# Edits to a nanobody directed at a DUF1904 family protein

The surface covered by the nanobody (VHH) was a largely helical face of a DUF1904 family protein from Coprococcus catus, where charged side chains surrounded a few hydrophobic ones. All structures and changes in binding described here were computed, and none was measured.

Target sequence: MPFIRTTTNVNLAVDQEKRLRTGTAELVRDILNKDPIRMMTAYEGNIHLCRGGDDRRNVPTAFVECKFFGGGGYEVFEAFDKAMHELYRNVLSIQPQDLYIKYEVIYGWDEPAKIFKI

Starting nanobody: EVQLVESGGGLVQPGGSLRLSCAASGVTFSAFIMGWFRQAPGKGREFVATHSVSGGDYRTNYADSVKGRFTISRDNAGNSVYLQMNSLRAEDTAVYYCLFIRLGDSPDSAVRSYWGQGTQVTVSS

A model of the two together, with the target as the first chain:
């Protein structure tokens, strides 16, 4: 079950968020072989981002956090990483050097309590 | 409509070679990811290799199980991707699928992916 959070200084339009969300779902399905129905995404736009103490106001910038329960090897994440960079470049005009993506594989993932009915 | 057509699968002995091809038909486009995935009997689909383009840079990625034996390449003019498979093993027996990913051409779609129908590779003595 993927959770993917985007923090960006870009002021996200509704259609930009939709394009990121749908594009991310396709990449998760096709590259990572995970079900997008179980994916959650979060978007935080218009955030003051700094890098090395420098304010990034005029340079489109993002930090993306990806959490997965289980996963492929490093090689499939590298392929996904390249695809995500193209997605953010196309939608938000964020250049590869200005997009940071963190990948975490976690040991536990709960589902809603009503799933435990027998 | 874009269709991907795989070819080059077949029956081969262990240690043999095959070359898979995948060609896009229809509208010419520039895919930023072209790749190969495979599915063995009773297993899920697994990553084999990708050729990706980002900002003018090209990269190839391979699953550990195929490194040094398989080589991915692309033909920019023909919208085609190839997988040269050498030193084939019984474990390589699977249906091989090609994947193309391009930028979307609508306001509602930022990426578009296309899958081939698959080609059978069987490695058996």

Residues were numbered sequentially along each chain, without an antibody numbering scheme. Every edit was made in the binder, and each variant was compared with the parent, the best design at that point.

## Variant 1: Ser52 to Thr, Pro107 to Gly, Ser109 to Leu

Ser52 in CDR2 grazed target Lys82. In CDR3, Pro107 brushed target Arg19, and Ser109 lay lightly against Arg19, Thr22 and Glu26. The combination was predicted to be strongly deleterious. The binder could not be placed reliably, and the weak original contacts did not explain why.

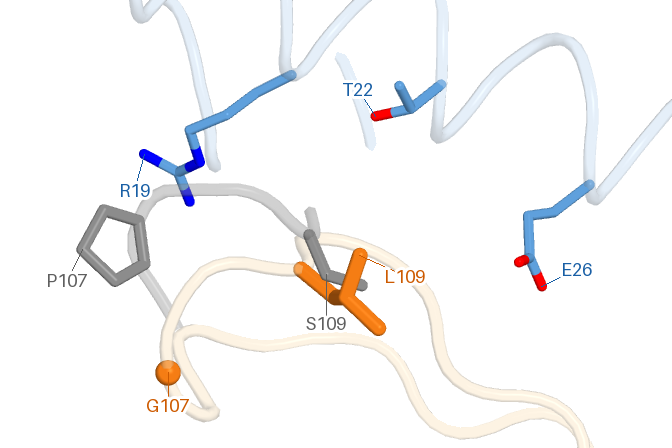
Ser109 to Leu and Pro107 to Gly near Arg19, Thr22 and Glu26, with old side chains gray, new ones orange and target residues blue. Only one of the repeated predictions is pictured each time, with dashes for its possible hydrogen bonds; a bond that most other predictions lack is treated as absent in the text.

## Variant 2: Thr50 to Val, Asp108 to Lys, Ser109 to Glu, Val111 to Arg

Thr50 in CDR2 rested on target Ala79. In CDR3, Asp108 formed a salt bridge with target Lys18 and a backbone hydrogen bond to Thr22, Ser109 made only glancing contacts, and Val111 lay against target Gly23 and Glu26. The modelled interface deteriorated severely, leaving no dependable pose. Charge repulsion at Lys18 or crowding by the long arginine may have contributed.

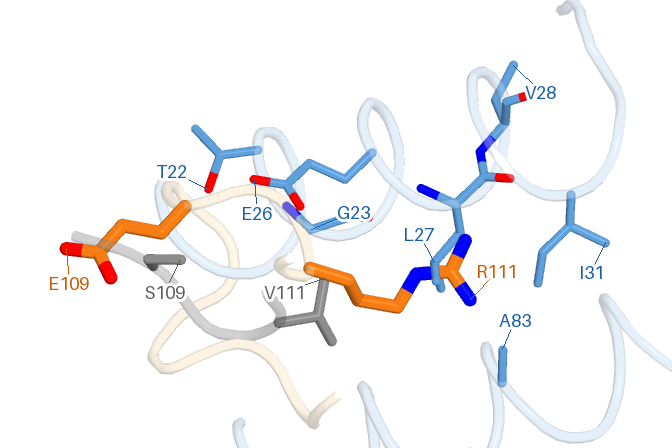
Val111 to Arg and Ser109 to Glu, overlaid on the parent's pose near target Thr22, Gly23, Glu26 and Leu27.

## Variant 3: Ile101 to Ala

Ile101 in CDR3 nestled against target Leu27 and Ile31. Shortening it to alanine was predicted to impair binding greatly, and no convincing complex emerged. Alanine probably could not reach this hydrophobic pair, suggesting that the isoleucine served as an anchor.

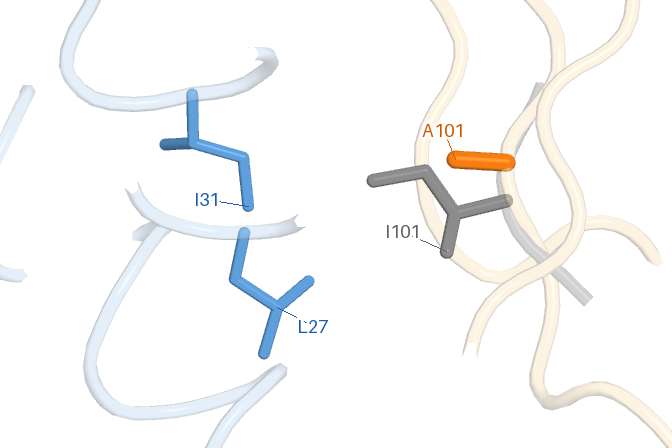
Ile101 to Ala beside target Leu27 and Ile31.

## Variant 4: Phe32 to Trp, Ser52 to Asp, Ser54 to Arg, Gly55 to Arg

Phe32 in CDR1 covered target Ala83 and Glu86. In CDR2, Ser54 hydrogen-bonded to target Glu86, while Ser52 and Gly55 skimmed target Lys82 and Arg89, respectively. These edits were predicted to be highly deleterious, and the binder's position became uncertain. The added bulk may have been too much for this edge of the site.

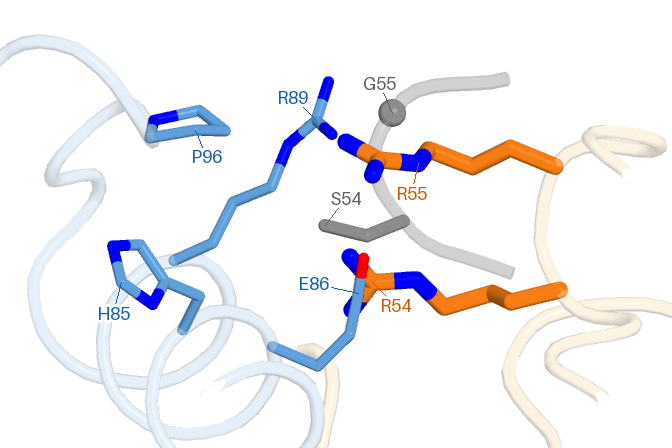
Ser54 to Arg and Gly55 to Arg, overlaid on the parent's pose near target His85, Glu86, Arg89 and Pro96.

## Variant 5: Ile33 to Leu, Val53 to Thr, Asp105 to Ser

Ile33 in CDR1 sat against target Ala83, Val53 in CDR2 grazed target Glu86, and Asp105 in CDR3 had no persistent partner. The set was predicted to improve binding and became the parent.

Leu33 lightly touched target Ile31, Ala79 and Ala83, Thr53 brushed target Lys82 and Glu86, and Ser105 remained free. Hydrogen bonds from binder Asp108 to target Thr22 and from binder Ser113 to target Glu26 disappeared. Threonine may have suited its charged neighbours better than valine, but the contacts did not account for the gain.

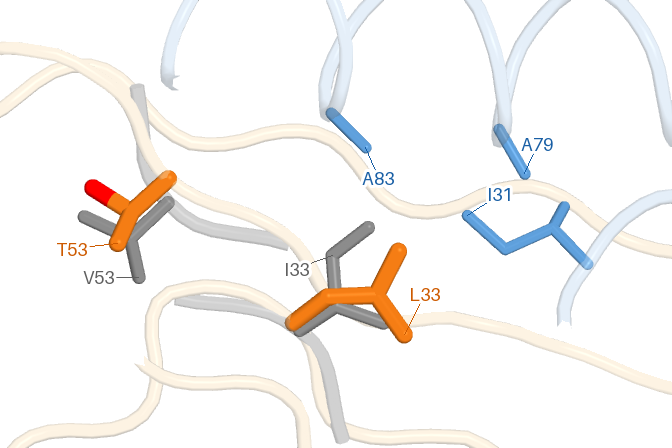
Ile33 to Leu and Val53 to Thr, with target Ile31, Ala79 and Ala83.

## Variant 6: Leu103 to Tyr, Pro107 to Trp, Val111 to Tyr

Within CDR3, Leu103 leaned on target Asn90, Pro107 grazed target Arg19, and Val111 met target Gly23 and Glu26. With aromatic residues at these positions, the modelled interface deteriorated sharply. No credible pose remained, perhaps because the rings held the loop away from the helices.

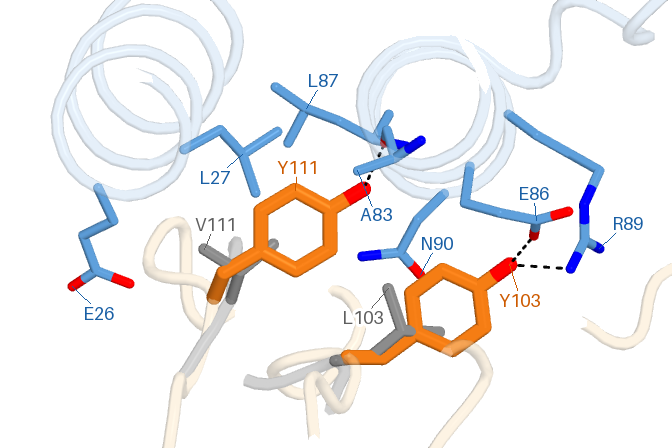
Val111 to Tyr and Leu103 to Tyr near target Glu26, Leu27, Glu86, Leu87 and Asn90.

## Variant 7: Ser109 to Ala

Ser109 had no steady contact in this parent. Removing its hydroxyl was predicted to be neutral, and the edit was not kept. Ala109 brushed target Thr22, binder Pro107 settled against target Asp15, Lys18 and Arg19, and binder Arg45 lost its packing against target Asn33. The hydroxyl apparently contributed little.

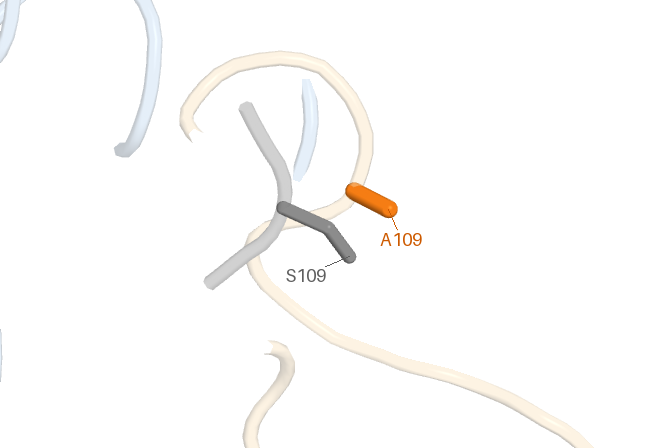
Ser109 to Ala, with no target residue close enough to be drawn.

## Variant 8: Phe32 to Ile

Phe32 lay over target Ala83 and Glu86. Its replacement by isoleucine was predicted to be beneficial and was carried forward.

Ile32 kept the same partners. Elsewhere, binder Leu33 closed onto target Ile31, binder Ser54 packed against target Glu86, and framework Asn61 gained a hydrogen bond to target Glu75. Binder Asp64 no longer sat near the like charge of Glu75. The smaller hydrophobic side chain may have let the binder seat more closely.

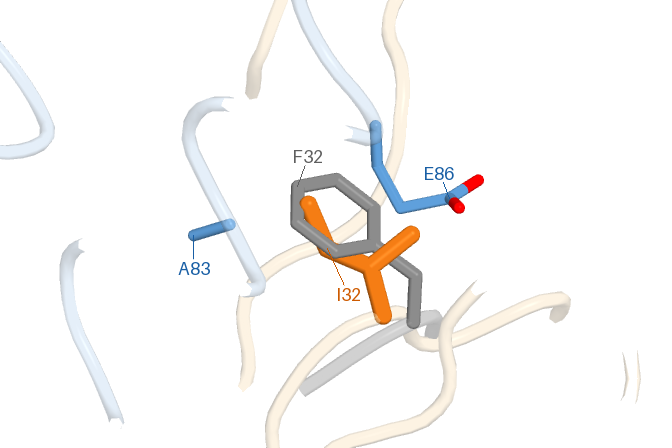
Phe32 to Ile beside target Ala83 and Glu86.

## Variant 9: Ile32 to Lys, Gly55 to Val, Val111 to His

Ile32 contacted target Ala83 and Glu86, the Gly55 backbone hydrogen-bonded to Glu86, and Val111 rested on target Gly23, Glu26 and Leu27. Together the edits were predicted to impair binding severely, with no trustworthy placement. Polar groups at close-fitting sites, or strain from replacing glycine, could have been responsible.

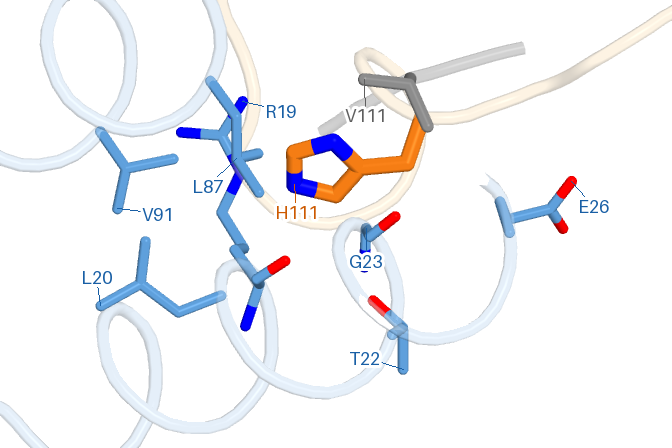
Val111 to His, overlaid on the parent's pose near target Arg19, Gly23, Glu26 and Leu87.

## Variant 10: Ser109 to Ala

In the current parent, Ser109 grazed target Thr22. With alanine, the modelled interface was essentially unchanged in quality, so the parent stood. Ala109 made no lasting contact, and binder Gly104 lost its backbone hydrogen bond to target Arg19. Again the hydroxyl seemed dispensable.

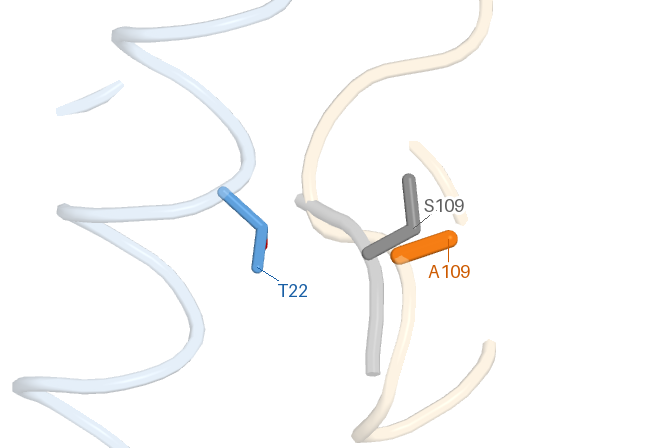
Ser109 to Ala near target Thr22.

## Variant 11: Ser105 to Arg

Ser105 made slight contact with target Arg19. Arginine here was predicted to be neutral and was not adopted. It found no stable partner, and the bond from binder Gly104 to target Arg19 was lost. The long side chain probably pointed into solvent.

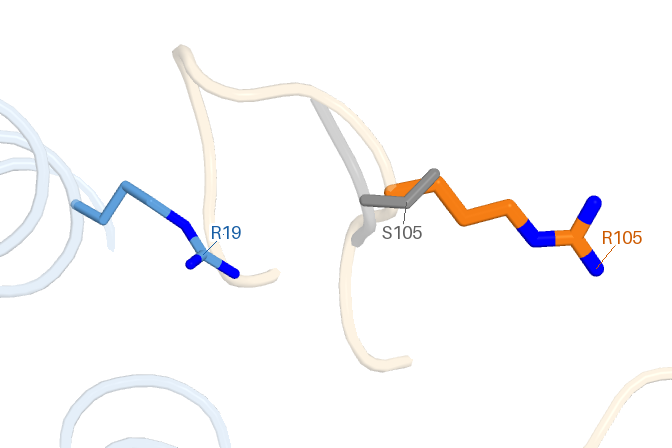
Ser105 to Arg near target Arg19.

## Variant 12: Ile32 to Arg, Arg59 to Trp, Pro107 to Asp, Val111 to Leu

Arg59 in CDR2 lay along target Glu78 and Lys82, forming a salt bridge with Glu78. Ile32 met target Ala83 and Glu86, Pro107 brushed Arg19, and Val111 covered Gly23, Glu26 and Leu27. The predicted effect was strongly deleterious, and the pose was unresolved. Loss of the salt bridge was one plausible cause among several.

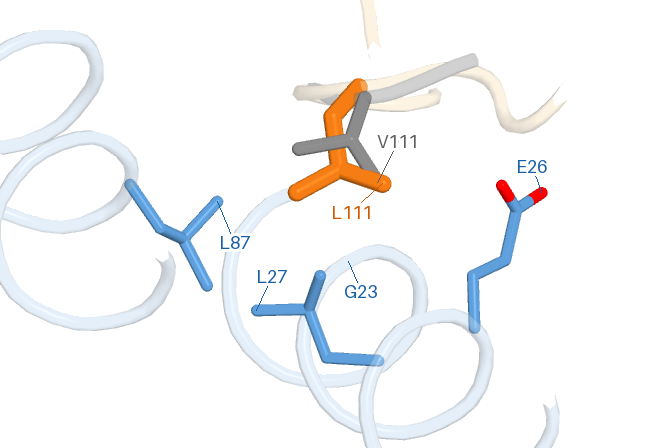
Val111 to Leu beside target Gly23, Glu26, Leu27 and Leu87.

## Variant 13: Gly104 to Thr, Pro107 to Ser, Ser109 to Ala, Ala110 to Gly

Gly104 hydrogen-bonded through its backbone to target Arg19, which Pro107 grazed and Ala110 rested against. Ser109 skimmed target Thr22. The modelled interface improved, and this variant became the parent.

The backbones of Thr104 and Gly110 bonded to target Arg19 and Asn90, and that of Ala109 to Arg19. Ser107 lightly touched target Asp15, Lys18 and Arg19. Binder Val111 exchanged target Glu26 for Leu87, Asp108 packed against target Lys18, and Ser113 regained its backbone bond to target Glu26. Removing the proline ring and the methyl at 110 may have let the loop wrap around Arg19, although no single edit could be credited.

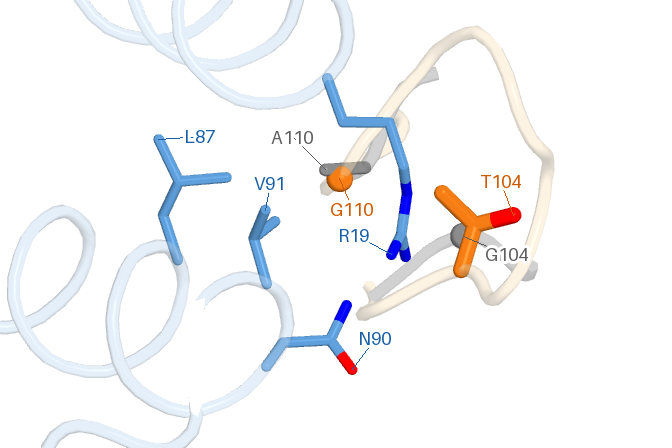
Ala110 to Gly and Gly104 to Thr, with target Arg19, Leu87, Asn90 and Val91.

## Variant 14: Arg59 to Asn, Ser106 to Leu, Val111 to Phe, Ser113 to Glu

Arg59 paired with target Glu78, the Ser106 backbone bonded to Arg19, Val111 fitted against Gly23, Leu27 and Leu87, and Ser113 hydrogen-bonded to Glu26 and Asp30. This set was predicted to impair binding drastically and gave no reliable complex. Glutamate beside target carboxylates, a bulky ring at 111 and the missing arginine were all possible liabilities.

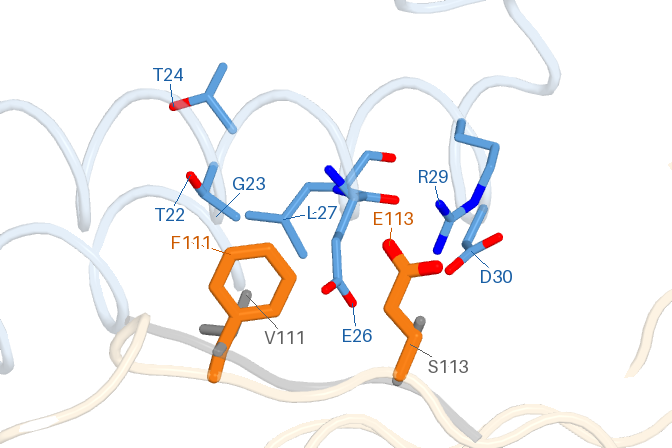
Val111 to Phe and Ser113 to Glu, overlaid on the parent's pose near target Gly23, Glu26, Leu27 and Asp30.

## Variant 15: Gly110 to Ile

Gly110 made main-chain hydrogen bonds with the target's Arg19 backbone and with Asn90. Isoleucine here was predicted to be deleterious and was discarded.

Ile110 packed against target Arg19, Leu87 and Val91, binder Val111 regained target Glu26, and binder Gly55 bonded to target Glu86. However, the hydrogen bonds made by binder residues 104, 106 and 110 vanished. The branched side chain probably propped the loop away, costing more than the new packing returned.

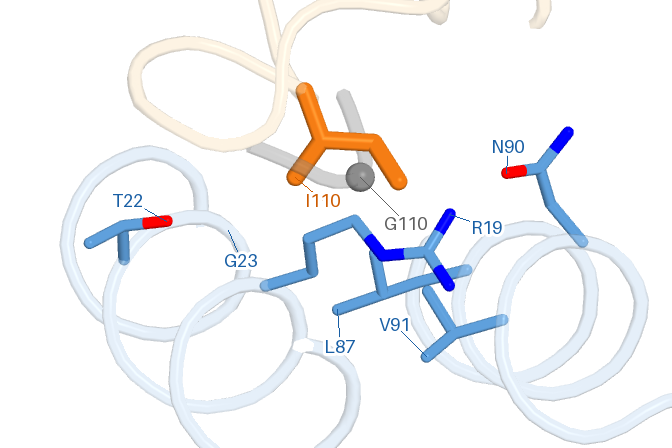
Gly110 to Ile among target Arg19, Leu87, Asn90 and Val91.

## Variant 16: Asp108 to Ser

Asp108 lay against target Lys18, with its backbone bonded to Thr22. Serine was predicted to leave binding much the same, and the parent was retained. Ser108 preserved both contacts, while binder Ser113 packed against target Glu26 and Gly110 lost its bond to target Arg19. The negative charge appeared unnecessary in this parent.

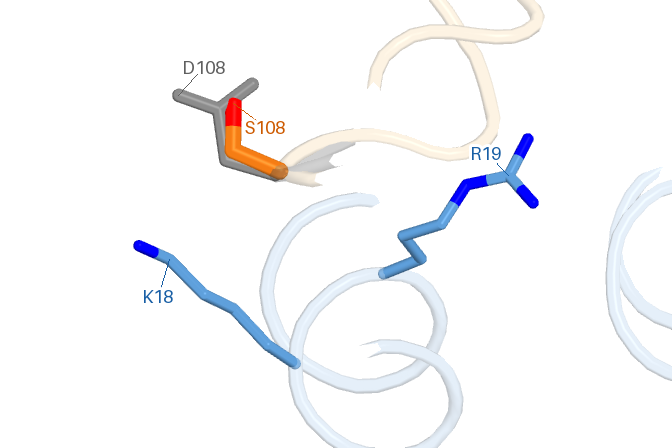
Asp108 to Ser near target Lys18 and Arg19.

## Variant 17: Val111 to Tyr

Val111 sat against target Gly23, Leu27 and Leu87. With tyrosine as the only edit, the modelled interface deteriorated drastically, and the binder had no well-defined position. The hollow over Gly23 was probably too shallow for the ring, consistent with the poor predictions for every variant that enlarged this residue.

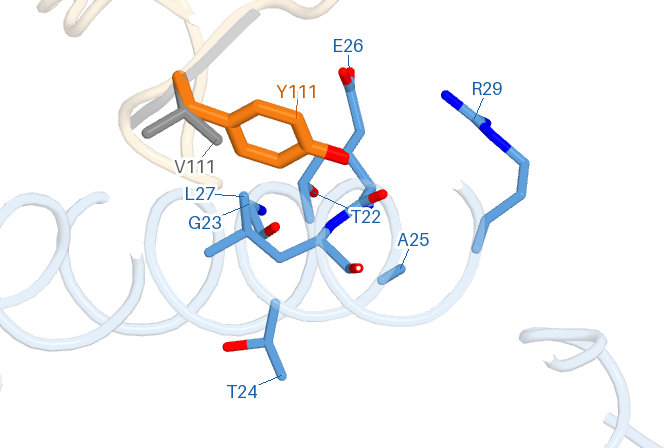
Val111 to Tyr, overlaid on the parent's pose near target Thr22, Gly23, Glu26 and Leu27.

## Final design and the target's preferences

The best design was variant 13, which also carried the edits of variants 5 and 8. Its interface was modelled with confidence, and its predicted binding was far better than that of the starting nanobody.

Final sequence: EVQLVESGGGLVQPGGSLRLSCAASGVTFSAILMGWFRQAPGKGREFVATHSTSGGDYRTNYADSVKGRFTISRDNAGNSVYLQMNSLRAEDTAVYYCLFIRLTSSSDAGVRSYWGQGTQVTVSS

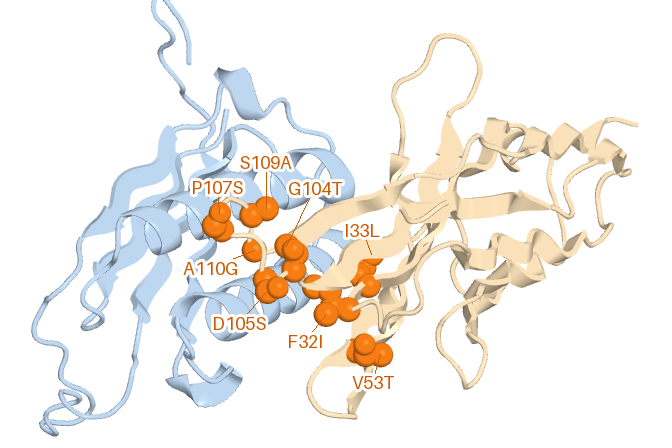
The final complex, with the target pale blue, the binder pale orange and side chains that differ from the start as orange spheres.

The predictions favored aliphatic side chains of matched size at the centre of the site: binder Ile101 on target Leu27 and Ile31, Val111 over target Gly23, Leu27 and Leu87, and isoleucine rather than phenylalanine at 32, against target Ala83 and Glu86. Around target Arg19 and Asn90, they favored a close CDR3 backbone with glycine at 110. Binder positions 105, 108 and 109 tolerated the single edits tried.

Polar partners lined the acidic rim in the final model. Binder Ser113 bonded to target Glu26 and Asp30, Trp115 to Asp30, and Ser54 to Glu86, while Arg59 and Lys67 formed salt bridges with target Glu78 and Glu75. None of these binder residues was tested alone.

The clearest things to avoid, according to the predictions, were shrinking Ile101, enlarging Val111, and placing a bulky side chain at 110 at the expense of backbone hydrogen bonds.